# Nanobody edits against an L7Ae family ribosomal protein

The target was a 50S ribosomal protein of the L7Ae family from Mollicutes. Its site combined an exposed loop, nearby strand and helix surfaces, and the C-terminal end of the chain.

Target sequence: MKIDKLLSAIGMAYASNNVVSGNKLLEQIKENKVSFVVISSNMGASQKKKIIDKCNSKKVEYISDVITKEQLAKACGKPVLVAIGLKNYHFIRLIKSTL

Starting nanobody (VHH): QVQLQESGGGLVQPGGSLRLSCAASGFTGIVSGLSWVRQAPGEGREWVSSINTFTGRTWYADSVKGRFTIARDNVKNTLYLLMDSLKSDDTAVYYCAKSWSIFSTGDYDYWGQGTQVTVSS

The predicted pose of the binder on its target:
């Protein structure tokens, strides 16, 4: 696993406007608009469980114990970012290739 | 609809070998991980091995390292578990399983029917 390449791929997806985050994330997972989810390892347990349960219910693959929210936020140039969803298969393939 | 179907189980002597197969169908998009899980009589389910079907990276439980090999044939869309140096402790029903968490060694969302492996003299 190549953590630096994972973070770079996430940053590229974010810069290309191919990332869903924040309060829209659960809604877009529910609407089948998200095909892969990155959950930070230190996201709050209640919110983490909500996203995981929705991913399982909607058959969306995810990682949840690979990078911290600090790493995720830095990769995207944000002060806070705890989880992201991806829609574009090009970026999903790029991210999965680092795992 | 995702379907997993195991085969290749049987009765073998200690020290013997078996190859299990899992036919996978109904996946859409990029599927990143498949696992072998086993359950001995009266026991809980035990994770055995996983593969990242995209990169080919593999993981093994300590109890099977060096004896078992997980592999995937991308042309046949089939997952294999090659089991060598089998012991009586390996007697179990073996399942092919899929979790939406790529690195899960616990709860799985899809299971096959299982295939029985019995190691006895």
């Amino acid at each position: 696993m190549k953590i630096d390449k994972l973070l770079s791929a996430i940053g590229m997806a974010y810069a290309s406007n191919n990332v869903v985050s924040g309060n829209k994330l659960l809604e877009q997972i529910k609407e089948n608009k998200v095909s892969f989810v990155v959950i930070s390892s230190n996201m709050g347990a209640s919110q983490k469980k909500k996203i995981i349960d929705k991913c399982n219910s909607k058959k969306v693959e995810y990682i949840s114990d690979v990078i911290t929210k600090e790493q995720l936020a830095k990769a995207c140039g944000k002060p806070v970012l705890v989880a992201i969803g991806l829609k574009n298969y090009h970026f999903i393939r790029l991210i999965k290739s680092t795992l | 609809q995702v379907q997993l179907q195991e085969s290749g189980g049987g009765l073998v002597q200690p020290g013997g070998s078996l190859r299990l197969s899992c036919a996978a169908s109904g996946f859409t998009g990029i599927v990143s991980g498949l696992s072998w899980v086993r359950q001995a009589p009266g026991e809980g389910r035990e994770w055995v091995s996983s593969i990242n079907t995209f990169t080919g990276r593999t993981w093994y439980a300590d109890s099977v390292k060096g004896r078992f090999t997980i592999a995937r044939d991308n042309v046949k869309n089939t997952l294999y578990l090659l089991m060598d140096s089998l012991k009586s402790d390996d007697t179990a029903v073996y399942y092919c399983a899929k979790s939406w968490s790529i690195f899960s060694t616990g709860d799985y969302d899809y299971w096959g029917q299982g295939t029985q492996v019995t190691v006895s003299s």

All structures and binding outcomes here were computed, and none was measured. Numbering runs sequentially along each chain and follows no antibody scheme. Every edit was made in the binder, on the best design so far, called the template.

## Trial 1

With serine in place of Phe54, the predicted grip on the target was looser than before. This CDR2 ring had rested against the target's Arg93, Lys96 and Ser97. Serine probably offered too little surface to cover that helix, though the variant could not be placed reliably.

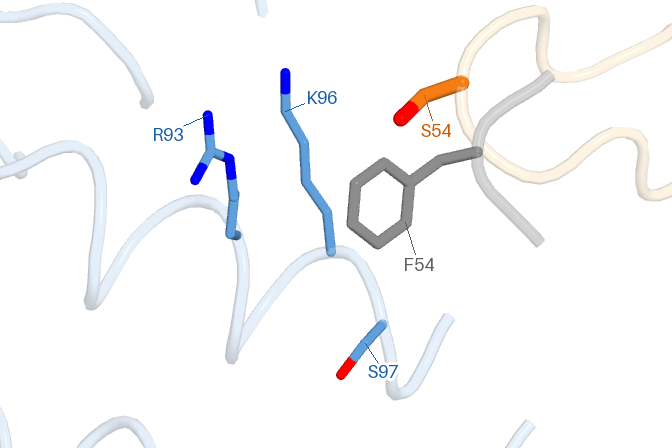
Serine (orange) in place of binder Phe54 (gray), with target Arg93, Lys96 and Ser97 (blue). Each close-up shows one of several predicted models, with close polar atoms joined by dashes; the text counts only contacts that most of the models share.

## Trial 2

Incorporating glutamine in place of Trp100 was predicted to reduce affinity. The CDR3 tryptophan had lain against target Asn56 and the loop from Lys59 to Tyr62, making a backbone-to-backbone hydrogen bond with Tyr62. The new pose was uncertain, but glutamine presumably could not replace the broad indole face.

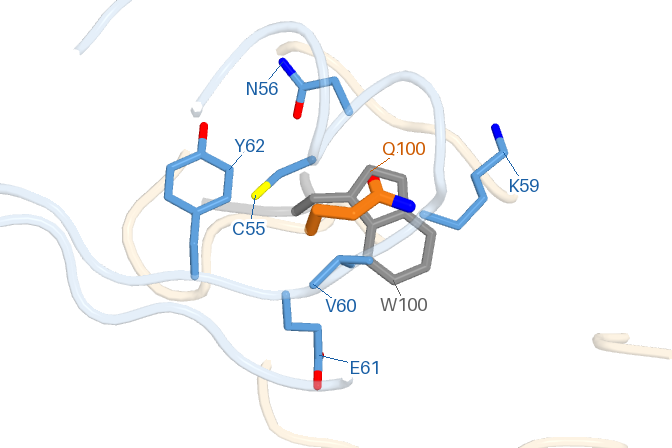
Glutamine in place of binder Trp100, with target Asn56 and Lys59 through Tyr62.

## Trial 3

In terms of predicted binding, histidine in place of Val31 was about level with the template, which was retained. Both side chains only grazed target Glu61 and Lys96, suggesting that this CDR1 position contributed little with either residue.

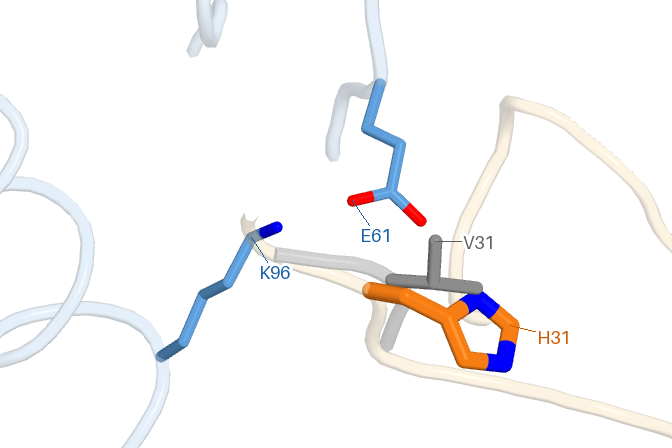
Histidine in place of binder Val31, with target Glu61 and Lys96.

## Trial 4

Glycine in place of Thr55 enhanced modelled affinity and was carried forward. The CDR2 threonine had touched target Ser97. Glycine made no lasting contact, but binder Thr53 now settled against target Lys96. Removing a branched side chain may have let the loop turn more comfortably.

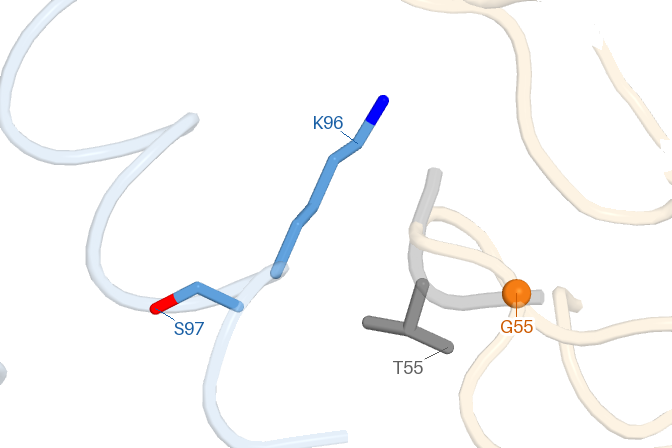
Glycine in place of binder Thr55, with target Lys96 and Ser97.

## Trial 5

This trial looked at tyrosine in place of Trp100, and the predicted call was much weaker binding. No dependable pose showed whether tyrosine could span target Asn56 and the Lys59 to Tyr62 loop as tryptophan had. An aromatic ring alone was apparently insufficient.

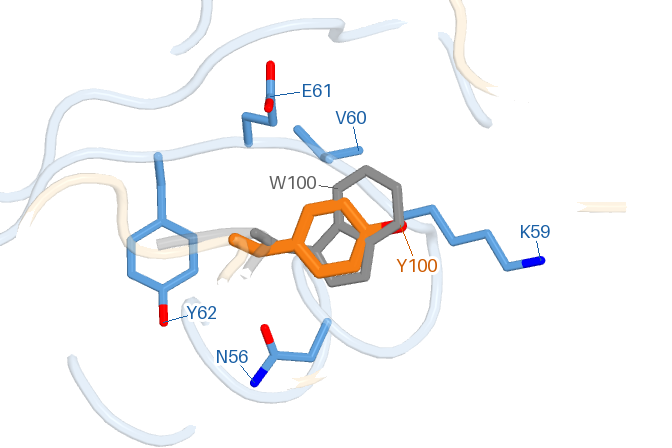
Tyrosine in place of binder Trp100, with target Asn56 and Lys59 through Tyr62.

## Trial 6

With glycine in place of Trp100, the computed grip was far looser. The edit removed the whole side chain that had covered the target loop. Added flexibility might also have unsettled the backbone bond to target Tyr62, although the geometry remained unresolved.

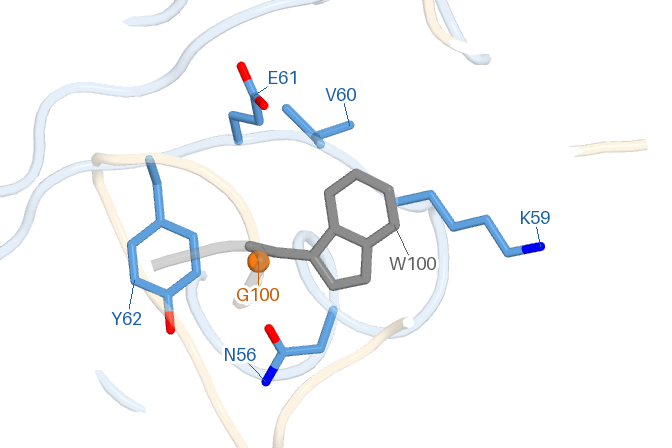
Glycine in place of binder Trp100, overlaid on the earlier pose, with target Asn56 and Lys59 through Tyr62.

## Trial 7

Introducing asparagine in place of Lys98 was expected to cut affinity sharply. This CDR3 lysine had formed a salt bridge with target Glu61. Asparagine is shorter and neutral, so lost charge pairing was a likely cause, with no trustworthy pose to confirm it.

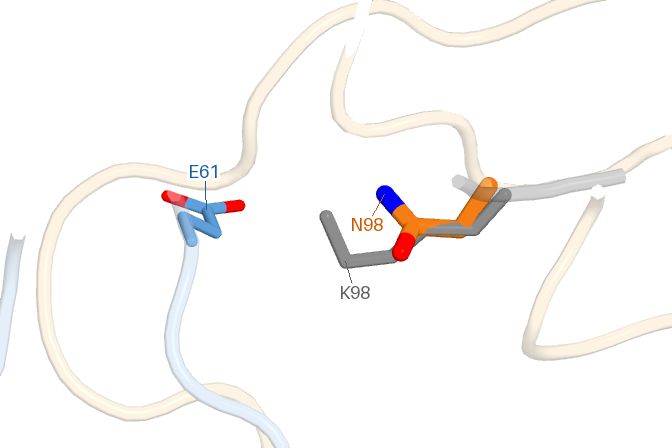
Asparagine in place of binder Lys98, overlaid on the earlier pose, with target Glu61.

## Trial 8

For predicted binding, arginine in place of Ser104 was an improvement, and it joined Gly55 in the template. The CDR3 serine had no consistent partner, whereas arginine brushed target Asp65, and binder Ile102 gained contact with target Lys96. Attraction between opposite charges may have helped, though no salt bridge appeared.

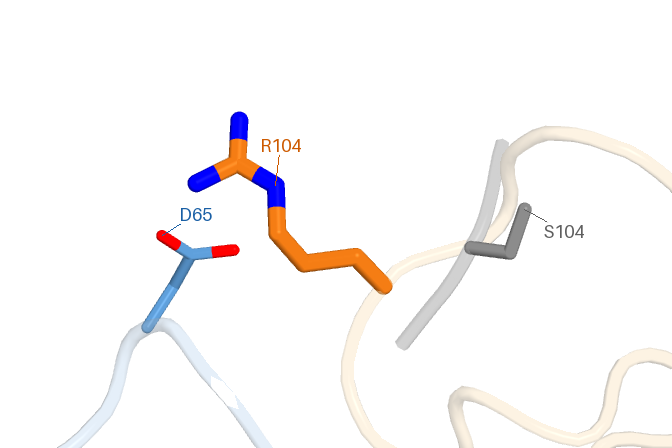
Arginine in place of binder Ser104, with target Asp65.

## Trial 9

Methionine in place of Asn52 greatly reduced computed affinity. The CDR2 asparagine had sat against the target's terminal Leu99 and hydrogen-bonded to its backbone. A nonpolar side chain may have suited that backbone poorly, but the variant's placement was uncertain.

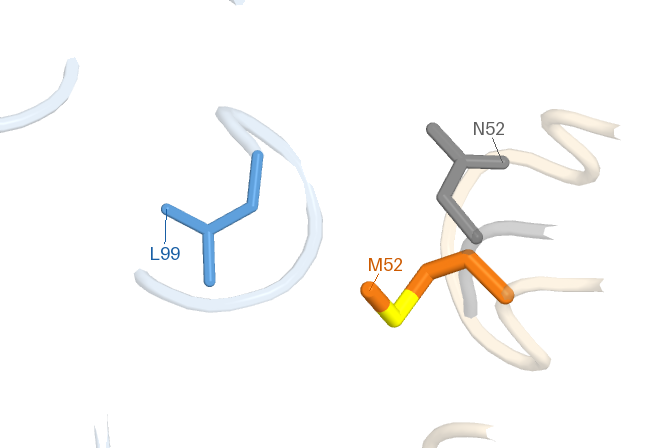
Methionine in place of binder Asn52, with target Leu99.

## Trial 10

For glutamate in place of Trp100, the predicted call was a large loss of binding. No reliable pose emerged. Acidic target Glu61 might have repelled the new charge, but neutral replacements had also lost ground, making the missing indole the simpler explanation.

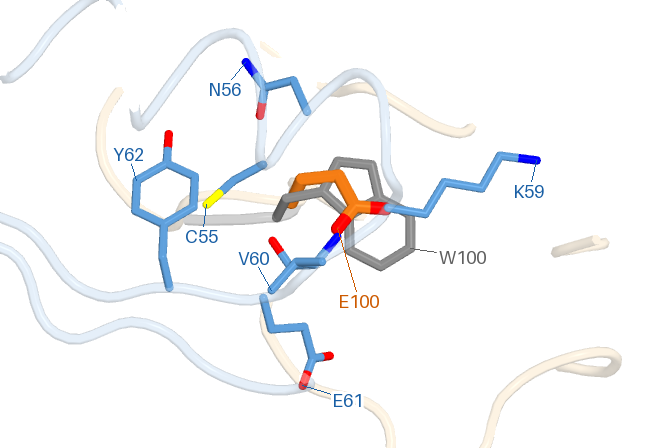
Glutamate in place of binder Trp100, overlaid on the earlier pose, with target Asn56 and Lys59 through Tyr62.

## Trial 11

With alanine in place of Ser32 and serine in place of Thr53, the modelled grip was much looser. In CDR1, alanine kept the backbone hydrogen bond to target Glu61 but lacked the hydroxyl that had bonded to target Lys96. In CDR2, serine only skimmed that same lysine, where threonine had fitted closely. Either loss could have mattered.

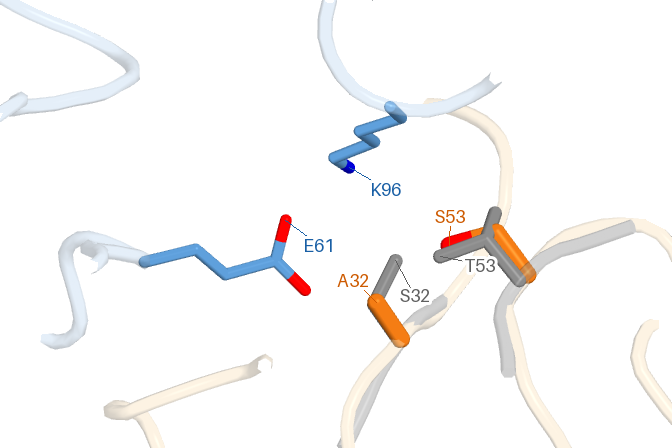
Alanine and serine in place of binder Ser32 and Thr53, respectively, with target Glu61 and Lys96.

## Trial 12

Incorporating phenylalanine in place of Asn52 and tryptophan in place of Ile102 was predicted to lower affinity steeply. The CDR3 isoleucine had nestled among target Phe36, Glu61, Ile63, Lys96 and Leu99, while the asparagine had bonded to Leu99. Bulky rings may have crowded this area, but the pose was unclear and neither edit was tried alone.

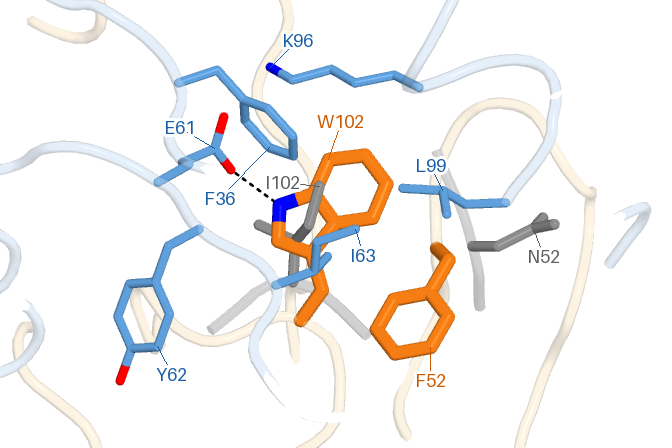
Phenylalanine and tryptophan in place of binder Asn52 and Ile102, respectively, with target Phe36, Ile63, Lys96 and Leu99.

## Trial 13

In terms of computed binding, glycine in place of Asn52 was a long step backward. It left no side chain to meet target Leu99, and the complex could not be modelled with confidence. Since glycine and methionine both fared badly, excess bulk alone seemed unlikely to explain this position.

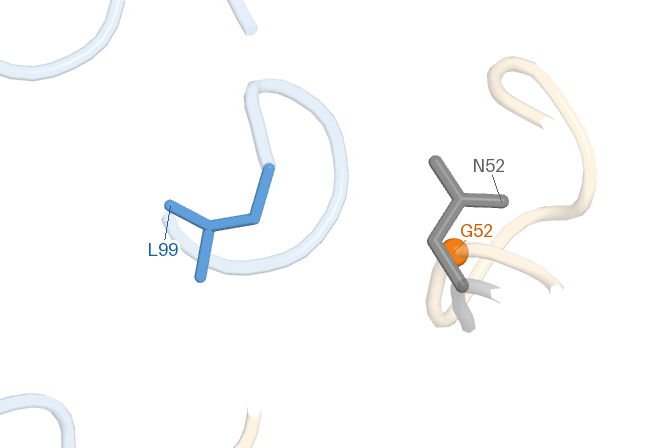
Glycine in place of binder Asn52, with target Leu99.

## Trial 14

Tryptophan in place of Ser101 strongly reduced predicted affinity. This small CDR3 residue had leaned on target Tyr62, while its neighbours on either side bonded to that tyrosine's backbone. An indole may have disrupted the close pairing, though its position could not be established.

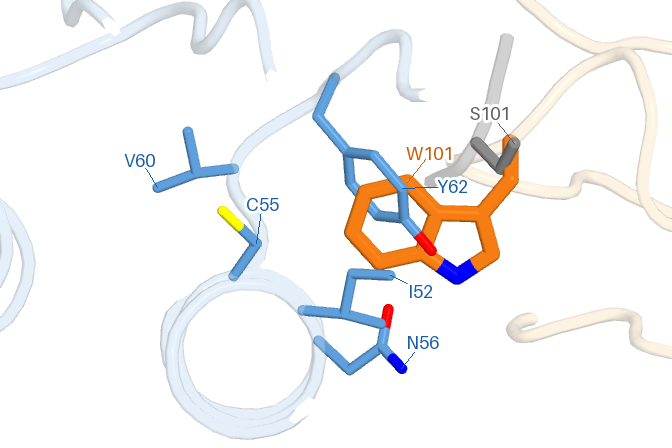
Tryptophan in place of binder Ser101, overlaid on the earlier pose, with target Ile52, Cys55, Asn56, Val60 and Tyr62.

## Trial 15

Next came histidine in place of Lys98, and the prediction was far weaker binding. The pose was doubtful, but histidine is shorter than lysine and mostly uncharged at neutral pH. Like asparagine, it probably could not sustain the salt bridge to target Glu61.

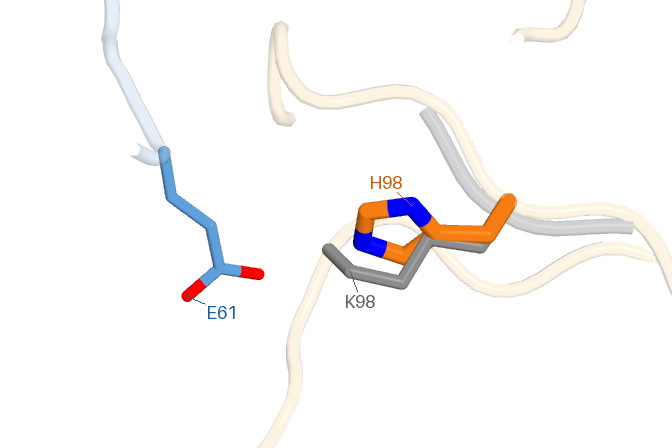
Histidine in place of binder Lys98, with target Glu61.

## Trial 16

With histidine in place of Asn52 and threonine in place of Phe103, the predicted grip was tighter, and both edits entered the template. In CDR3, phenylalanine's contact with target Val66 gave way to a hydrogen bond from threonine to target Asp65. Histidine only grazed target Leu99, without asparagine's hydrogen bond. Binder Thr53 also lost contact with target Lys96, as did binder Trp100 with target Val60.

The new bond may have outweighed these losses, but neither edit could be credited separately. The bond to target Leu99 was evidently dispensable in this combination.

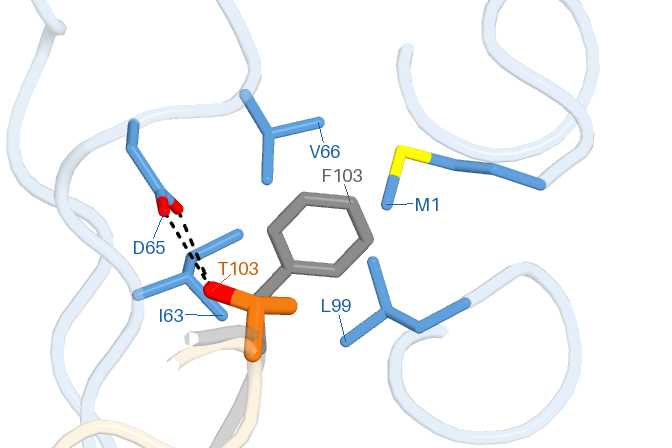
Threonine in place of binder Phe103, with target Met1, Ile63, Asp65, Val66 and Leu99.

## Trial 17

Introducing aspartate in place of Ser32 and histidine in place of Asp109 was expected to reduce affinity greatly. Aspartate kept the backbone bond to target Glu61, but hydrogen bonds from binder positions 30 and 32 to target Lys96 disappeared, and binder Lys98 fitted less closely against Glu61.

Gains elsewhere did not compensate: CDR3 His109 bonded to target Asn56, binder His52 bonded to target Leu99's backbone, and binder Trp100 and Thr103 met target Val60 and Val66, respectively. An acid near target Glu61 may have been costly, but the edits were not separated.

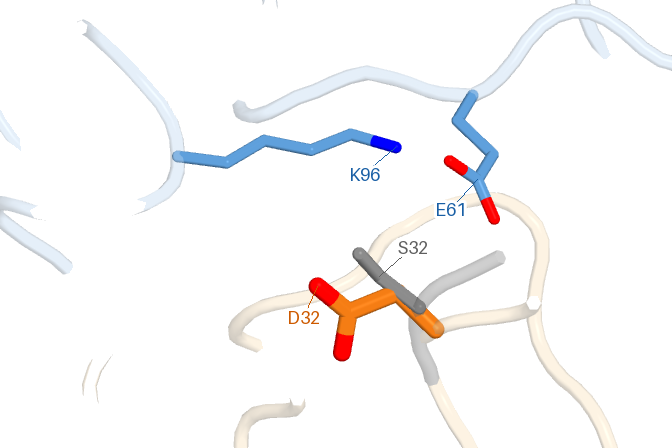
Aspartate in place of binder Ser32, with target Glu61 and Lys96.

## Trial 18

For modelled binding, tyrosine in place of Ile102 with asparagine in place of Asp109 was a major step backward. Tyrosine retained contact with target Phe36, Lys96 and Leu99 and the backbone bond to Tyr62, but lost Glu61 and Ile63. Binder position 109 hardly reached target Asn56 either way.

Binder Ile30 lost its bond to target Lys96, binder Phe54 left target Ser97, and binder Ser32 bonded to target Glu61 through its side chain instead of its backbone. The larger ring may have shifted the interface, though its effect was not isolated.

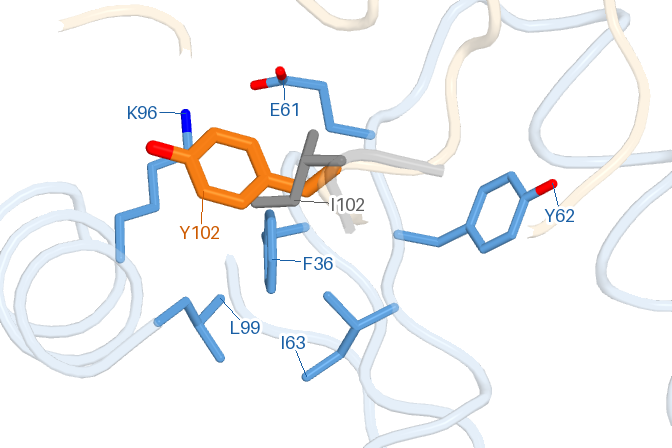
Tyrosine in place of binder Ile102, with target Phe36, Glu61, Tyr62, Ile63, Lys96 and Leu99.

## Trial 19

Aspartate in place of Ser32 together with serine in place of Phe54 sharply reduced predicted affinity. Aspartate formed a salt bridge with target Lys96 and kept the backbone bond to target Glu61, but brought its negative charge close to that glutamate. The new serine bonded to target Lys96's backbone and touched Lys96 and Ser97, yet missed Arg93. Repulsion and lost ring coverage plausibly both contributed; the serine edit had already hurt alone in trial 1.

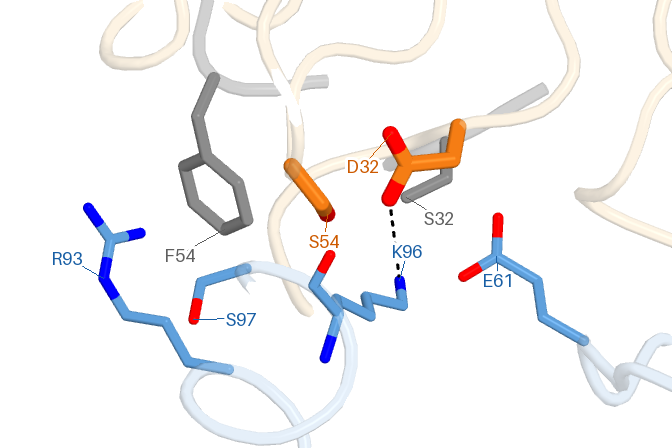
Aspartate and serine in place of binder Ser32 and Phe54, respectively, with target Glu61, Arg93, Lys96 and Ser97.

## The best design and what the target favored

The best design came from trial 16 and carried His52, Gly55, Thr103 and Arg104. Its predicted binding was far better than the starting design's, and its interface was modelled with confidence.

Final sequence: QVQLQESGGGLVQPGGSLRLSCAASGFTGIVSGLSWVRQAPGEGREWVSSIHTFGGRTWYADSVKGRFTIARDNVKNTLYLLMDSLKSDDTAVYYCAKSWSITRTGDYDYWGQGTQVTVSS

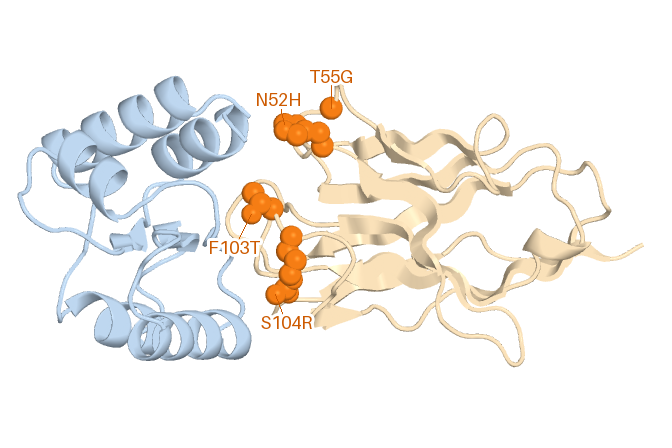
The final complex, with the target pale blue, the binder pale orange and side chains differing from the start as orange spheres.

The predictions favored a CDR3 paired with the backbone of target Tyr62. That binder loop did best with lysine at 98 for target Glu61, tryptophan at 100 across the target loop, a small serine at 101, and isoleucine at 102 against target Phe36 and Ile63. Along the target's C-terminal helix, the favored binder residues were Ser32, offering a neutral hydroxyl, and Phe54, offering a broad ring.

At the margins, the predictions preferred binder Gly55, Arg104 near target Asp65, and His52 together with Thr103. They argued against replacing binder Trp100 or Lys98, shrinking Phe54, adding bulk at 101, or putting glycine or methionine at 52, where polarity seemed useful. On the less direct evidence of paired edits, they also disfavored large aromatics at binder position 102 and alanine or aspartate at 32.